Scientist: The target is an ABM domain-containing protein from Bacillaceae, with this sequence: MYAYMTNGTYTFLKKIKEKYQHNYEMIVMHNGEKAIAYYQSEQASIFETSRDYEVIVEKGGLKEEGFIVLNHIPVTDEGKPLFETQFKERAEAIENTSGFYALRVLRPLRGNTYIVMVEWEDQASFQHWKNSDHFQKAHNKKEKPSYMAGPSYSESLQVGEEERMNKTV

The starting design is a 70-residue minibinder: SLTPAEKAAIARYQFYRQKRNEAMKEAEAAVKAGGGEGEKKEKILDKAINFYEDKMDELEQQLENLMAQR

Computed backbone of the complex, before any changes:
Amino acid sequence: MYAYMTNGTYTFLKKIKEKYQHNYEMIVMHNGEKAIAYYQSEQASIFETSRDYEVIVEKGGLKEEGFIVLNHIPVTDEGKPLFETQFKERAEAIENTSGFYALRVLRPLRGNTYIVMVEWEDQASFQHWKNSDHFQKAHNKKEKPSYMAGPSYSESLQVGEEERMNKTV
Amino acid sequence: SLTPAEKAAIARYQFYRQKRNEAMKEAEAAVKAGGGEGEKKEKILDKAINFYEDKMDELEQQLENLMAQR
Repeated sequence: MYAYMTNGTYTFLKKIKEKYQHNYEMIVMHNGEKAIAYYQSEQASIFETSRDYEVIVEKGGLKEEGFIVLNHIPVTDEGKPLFETQFKERAEAIENTSGFYALRVLRPLRGNTYIVMVEWEDQASFQHWKNSDHFQKAHNKKEKPSYMAGPSYSESLQVGEEERMNKTV
Repeated sequence: SLTPAEKAAIARYQFYRQKRNEAMKEAEAAVKAGGGEGEKKEKILDKAINFYEDKMDELEQQLENLMAQR
């Protein structure tokens, strides 16, 4: 199973989603600055420009409204087996968390930056997860994990209609 | 305080962010115009948007690496 992402304007990506709505379950995630379309397939990407991944962990179902966190994790070649094993183990804990919708761990086809994508019901559900004992135990290590090729970074986006109250003025 | 390398990475990030925002505005106008010419312009601008986003991601990673070395 592959996963594909592309950036674009929210309006353009919505048109693509509508065009392929009978072929693919595509979501469009967005924030005040950018939009990303995401879908999964065993076939080649329909996007003209895409980032391509292999889905190595899949839990839950992506919903048409929710709060997305994308964590970008650069992983060394030697660290890939350990990284993948650890995130398969973490998937069980996060899957049982209140407000959890979906988890995808995405192995890049090019480069070394994995994506860990989690969809939550809302931002509050994500914050509860961050404050949980399980999250704290996993992230309170004094030492950087051996699989990392560099620092990670995360970004948050929403799935669903862009709010009209985002002030057109 | 920021190092010269960090300042350079931030300036380059802001340059690409500005270019991405310009391309997004132009793409939005092309969507509203519609038609075959508008559709061709949308595809060209979408490629540019993805290029600038990739550059911004690279620079964000570069900045994180620089800050981690301090």

How does it sit on the target?

Colleague: All the structures and outcomes here are computed predictions, not laboratory measurements. On the binder's first helix, Arg17 and Arg20 form salt bridges with target Glu33, while Met24, Glu28 and Val31 lie along target Thr9 and Thr11. The second helix runs from target Phe12, past strand residues Thr6, Asn7 and Arg51, to Pro151 and Tyr153.

Scientist: How would you describe the impact of mutating the binder's Asp46 to His?

Colleague: Positive for predicted binding. The aspartate, on the second helix, rests against target Phe12. Histidine keeps that contact, reaches target Gly8 and Thr9, and hydrogen bonds to the Thr9 backbone. A ring probably suits this aromatic neighbour better than a negative charge does. This mutant becomes the working design.

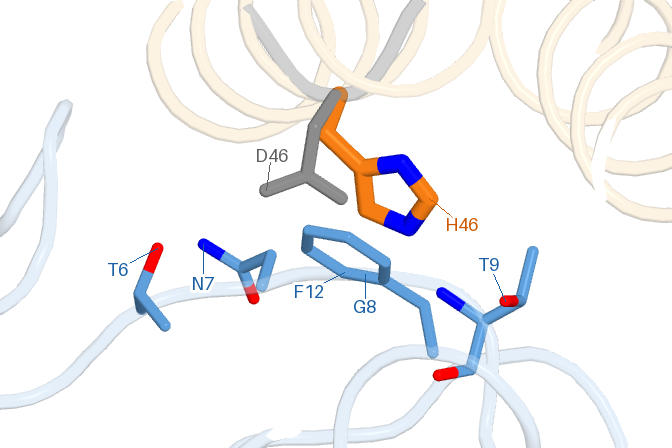
Asp46 to His near target Thr6, Gly8, Thr9 and Phe12, with the old side chain gray, the new one orange and target residues blue. Throughout, dashed lines are the polar contacts of just the one model drawn; a bond that most other predictions lack is treated as absent in the text.

Scientist: Should Glu64 to Leu be avoided?

Colleague: No, it boosts predicted binding. Near the end of the second helix, glutamate touches target Pro151, whereas leucine lies against Tyr153 as well. Those rings plausibly favor a nonpolar partner. The working design takes on Leu64.

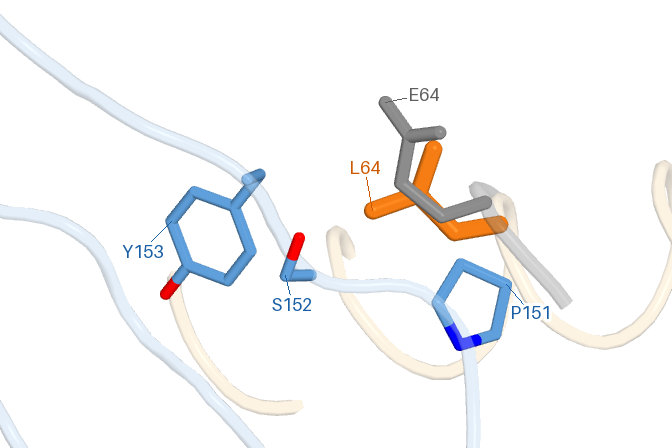
Glu64 to Leu beside target Pro151, Ser152 and Tyr153.

Scientist: Tell me whether the Ala27 to Ile mutant gains or loses affinity.

Colleague: It is predicted to gain a great deal. Alanine, on the first helix, only grazes target Thr9. Isoleucine reaches target Phe12, and binder Val31 now meets that ring too. Binder Met24 and Glu28 also add contacts with target Lys34 and Thr9, respectively. The larger side chain seems to fill a hydrophobic gap, and Ile27 joins the working design.

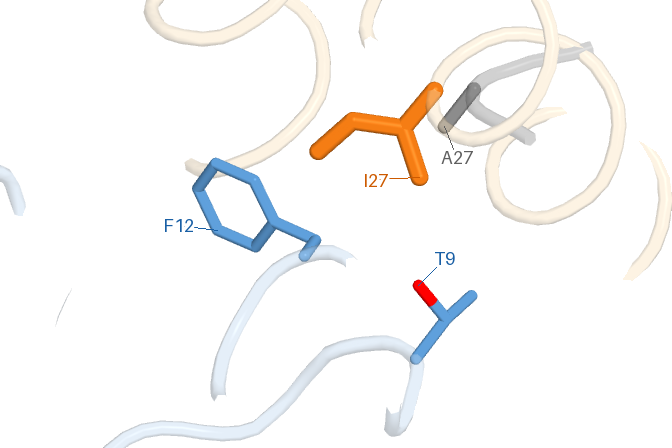
Ala27 to Ile with target Thr9 and Phe12.

Scientist: Is the His46 to Leu mutant predicted to be the better binder?

Colleague: No, predicted worse. In the working design as it now sits, histidine hydrogen bonds to target Thr6 and nestles among Thr6, Phe12 and Thr49. Leucine retains only Phe12, and binder Lys47 loses its salt bridge to target Glu48. Hydrophobic contact alone appears insufficient here, so His46 stays.

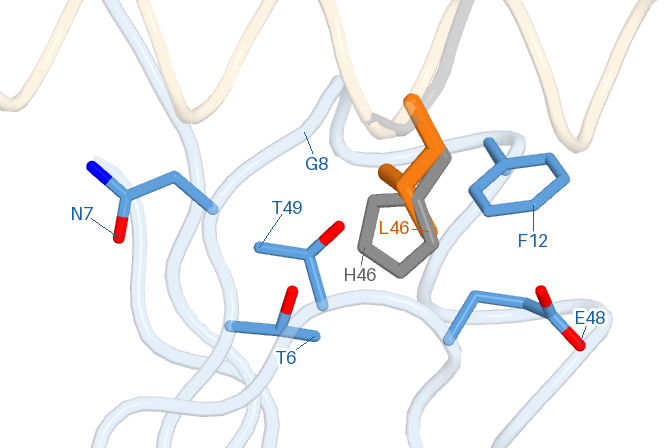
His46 to Leu among target Thr6, Phe12, Glu48 and Thr49.

Scientist: What happens to affinity when Ile49 to His is introduced?

Colleague: Predicted affinity falls sharply. Isoleucine, midway along the second helix, leans on target Asn7. Histidine touches Gly8 too, but binder Met24, His46 and Lys47 lose their packing against target Lys34, Thr49 and Glu48, respectively. The polar ring may fit poorly against the strand and unsettle its neighbours. Ile49 remains.

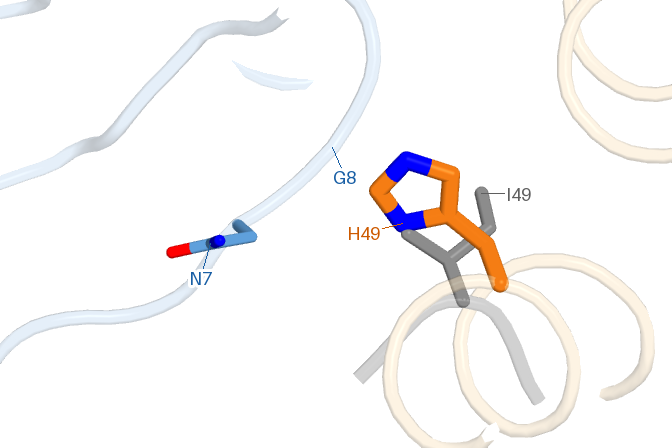
Ile49 to His next to target Asn7 and Gly8.

Scientist: Up, down, or flat: binding after Met67 to Leu?

Colleague: Flat, as modelled. Neither side chain makes lasting contact with the target from this far end of the second helix, which probably explains the indifference. The working design keeps Met67.

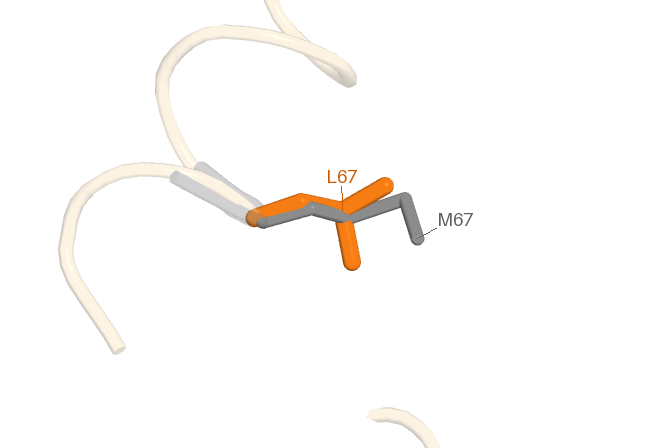
Met67 to Leu, with no target residue near enough to draw.

Scientist: What impact does Lys47 to His have on binding?

Colleague: A negligible one, by the prediction. This second-helix lysine lies against target Glu48 and Thr49, forming a salt bridge with the glutamate. Histidine touches the same loop residues and offers Glu48 a hydrogen bond instead, apparently a fair exchange. Lys47 stays.

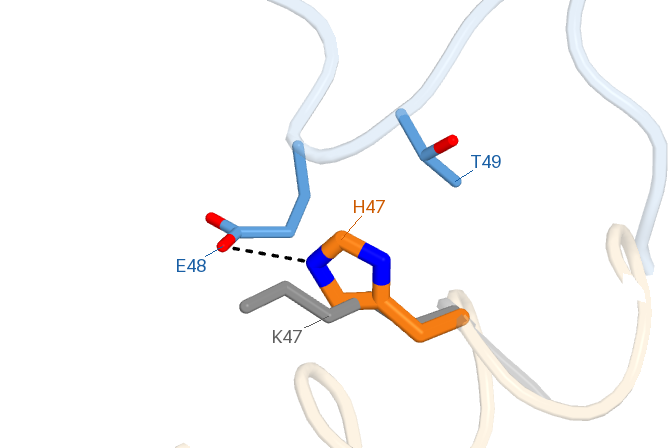
Lys47 to His beside target Glu48 and Thr49.

Scientist: Is Glu28 to Asn a mutation to avoid?

Colleague: Not necessarily; it is predicted to be neutral. From the first helix, glutamate hydrogen bonds to target Thr9 and Thr11. The shorter asparagine holds on to Thr9 alone, while binder Val31 picks up contact with Thr11, which may offset the loss. Glu28 is retained.

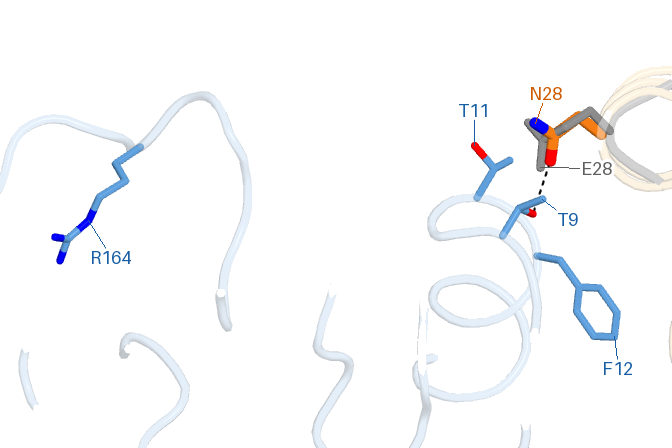
Glu28 to Asn near target Thr9, Thr11 and Phe12.

Scientist: Does the Glu39 to Asp mutant gain or lose affinity?

Colleague: Neither; computed affinity is about the same. Early in the second helix, glutamate just brushes target Lys15, and aspartate forms a salt bridge with it. An ion pair at the edge of an interface competes with water, so it may add little. The mutation is not carried forward.

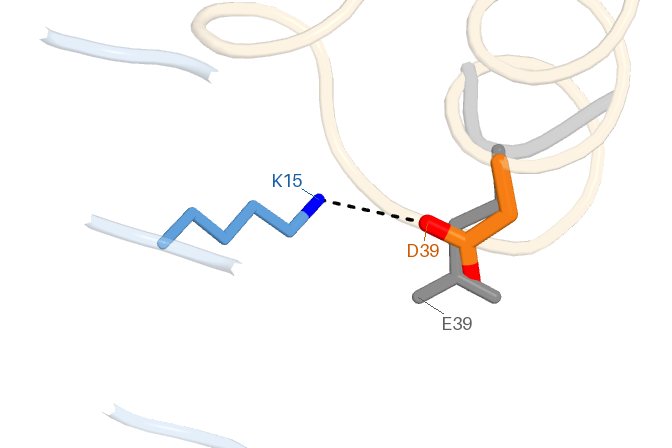
Glu39 to Asp with target Lys15.

Scientist: Is Met24 to Asn expected to give the better binder?

Colleague: No, a comparable one. This first-helix methionine spans target Thr9 and Lys34. Asparagine touches only Thr9, and the salt bridge from binder Glu53 to target Lys34 also goes. Those lysine contacts seem dispensable, though Met24 stays.

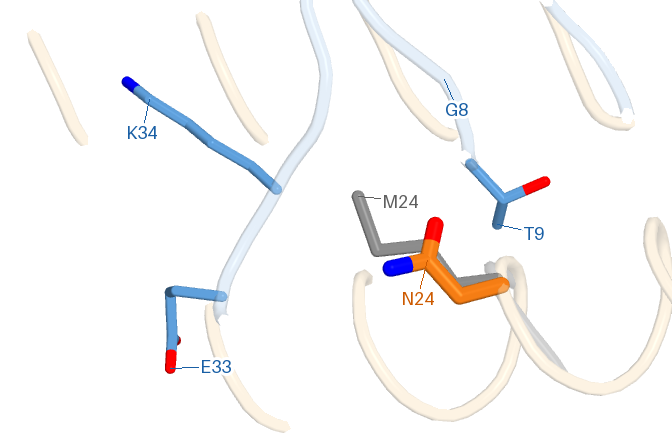
Met24 to Asn among target Gly8, Thr9, Glu33 and Lys34.

Scientist: What does Lys43 to Asn do to affinity?

Colleague: Modelled affinity holds steady. In the working design, this second-helix lysine touches target Glu48 without a salt bridge, and asparagine does likewise. The charge appears unnecessary, but with nothing gained, Lys43 remains.

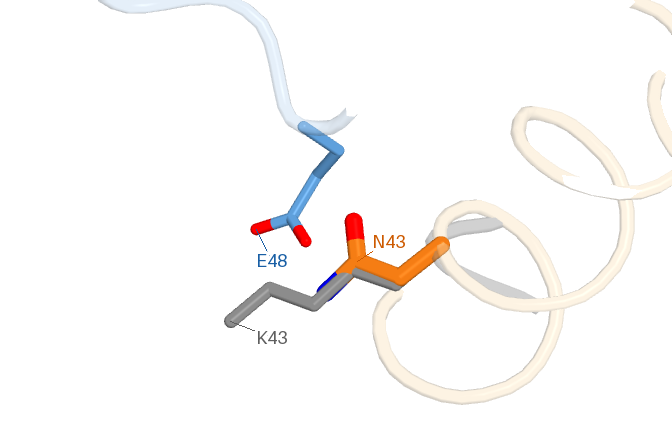
Lys43 to Asn beside target Glu48.

Scientist: Is binding up, down, or flat after Asn50 to Ala?

Colleague: Far down, in the prediction. From the middle of the second helix, asparagine hydrogen bonds to target Thr6 and Asn7, including the Asn7 backbone. Alanine's methyl group cannot do that and keeps only a contact with target Thr49. Binder Ile49 also slips off Asn7. The amide looks like an anchor to the strand, and Asn50 is kept.

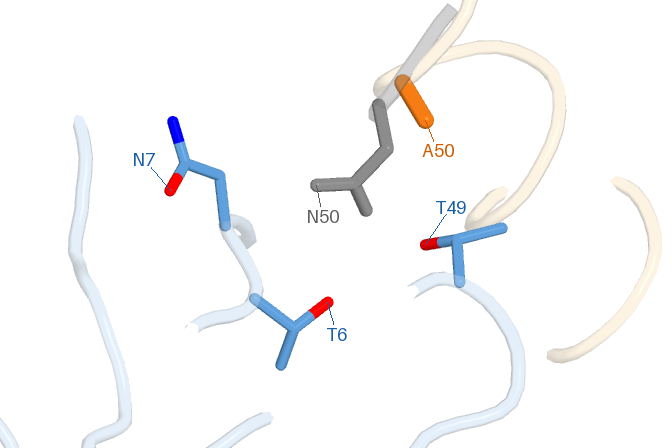
Asn50 to Ala with target Thr6, Asn7 and Thr49.

Scientist: How would you describe the effect of Glu53 to Gln?

Colleague: Negligible for predicted binding. Both side chains reach from the second helix to target Asn7 and Lys34, although glutamine gives up the salt bridge to the lysine. That again suggests this charge pair matters little. Glu53 stays.

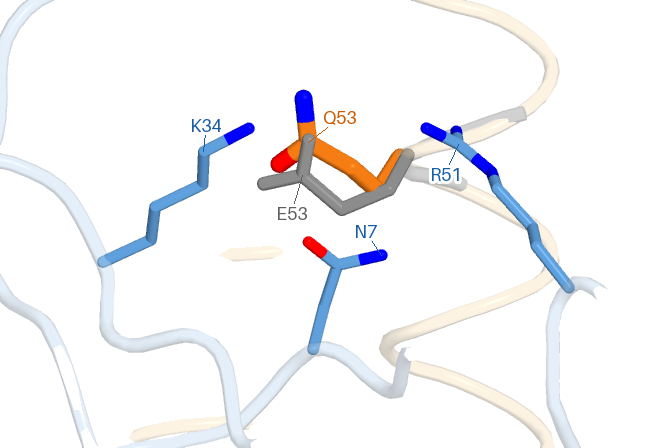
Glu53 to Gln near target Asn7, Lys34 and Arg51.

Scientist: Should Leu64 to Val be avoided?

Colleague: Yes, predicted binding drops. Leucine covers target Pro151 and Tyr153, but the shorter valine reaches only the proline, as the starting glutamate does. It seems the side chain needs length as well as nonpolar character. The working design keeps Leu64.

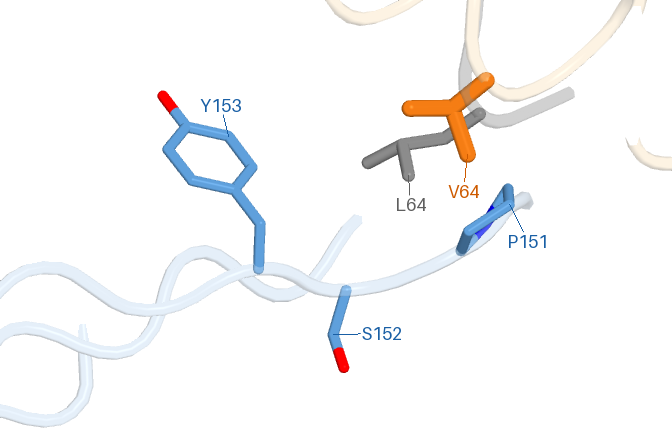
Leu64 to Val beside target Pro151, Ser152 and Tyr153.

Scientist: Tell me whether Arg20 to Val gains or loses affinity.

Colleague: It is predicted to lose heavily. The first-helix arginine forms a salt bridge with target Glu33, while valine has no stable contact. On the other helix, binder Asp54 and Asp57 also lose their salt bridges to target Arg51, so the arginine may help seat the whole binder. Arg20 remains.

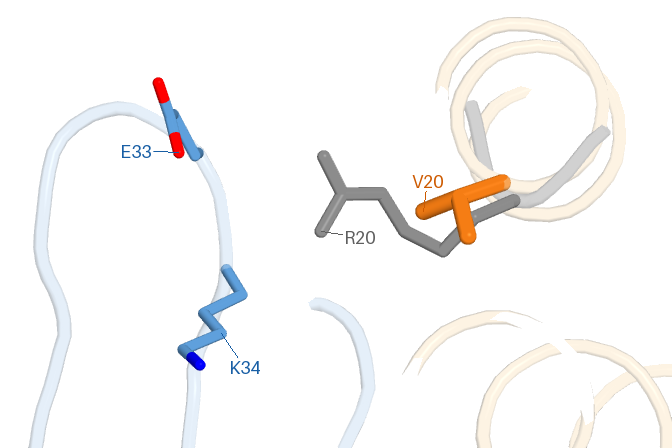
Arg20 to Val with target Glu33 and Lys34.

Scientist: Is the Asn50 to Tyr mutant predicted to bind better?

Colleague: No, predicted worse. Tyrosine still touches target Asn7 and Thr49, but trades the hydrogen bonds with target Thr6 and Asn7 for ones to the backbone of Ser50 and Arg51. Binder His46, Lys47 and Ile49 each lose some packing. The new bonds may partly compensate, which would explain why the setback is smaller than with alanine. Asn50 stays.

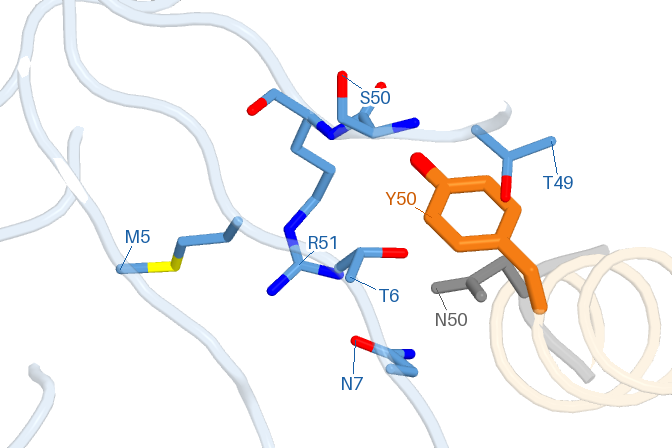
Asn50 to Tyr among target Thr6, Asn7, Thr49, Ser50 and Arg51.

Scientist: What happens to affinity with His46 to Gln?

Colleague: It is expected to hold steady. Glutamine preserves the hydrogen bond to target Thr6 and the contact with Phe12, while its other packing shifts to Glu48. Since aspartate and leucine both lack that bond and fare worse than histidine, a polar group that reaches Thr6 probably matters more than the ring. His46 is retained.

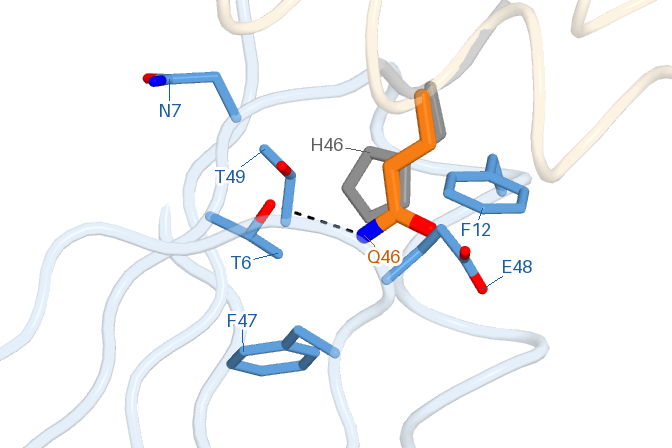
His46 to Gln near target Thr6, Phe12, Glu48 and Thr49.

Scientist: Which design comes out best overall?

Colleague: The one combining Asp46 to His, Glu64 to Leu and Ala27 to Ile. It is predicted to bind far better than the starting design, and its interface is modelled with confidence. Its sequence is: SLTPAEKAAIARYQFYRQKRNEAMKEIEAAVKAGGGEGEKKEKILHKAINFYEDKMDELEQQLLNLMAQR

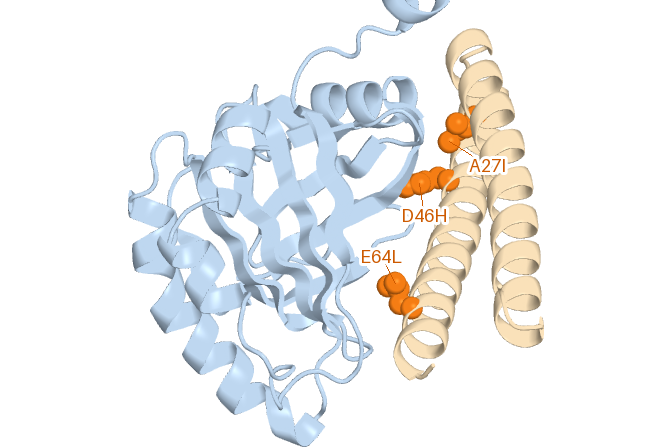
The whole final complex, with the target pale blue, the binder pale orange and the mutated side chains Ile27, His46 and Leu64 as orange spheres.

Scientist: So what does this target want from a binder?

Colleague: The predictions favor a hydrogen-bonded centre with hydrophobic packing at either end. At the centre, they favor binder Asn50 against target Thr6 and Asn7, isoleucine beside it at 49, and histidine or glutamine at 46. At one end, isoleucine at 27 covers target Phe12; at the other, leucine at 64 spans target Pro151 and Tyr153. Binder Arg20 supplies a long, positive side chain for target Glu33.

They disfavor side chains too short to reach, such as alanine at 27 or 50 and valine at 20 or 64. Acids at 46 and 64 also fare worse, as do leucine at 46, histidine at 49 and tyrosine at 50. Binder positions 24, 28, 39, 43, 47, 53 and 67 each tolerate the one mutation considered, even where a salt bridge comes or goes, so a new contact alone is no reason to expect tighter binding.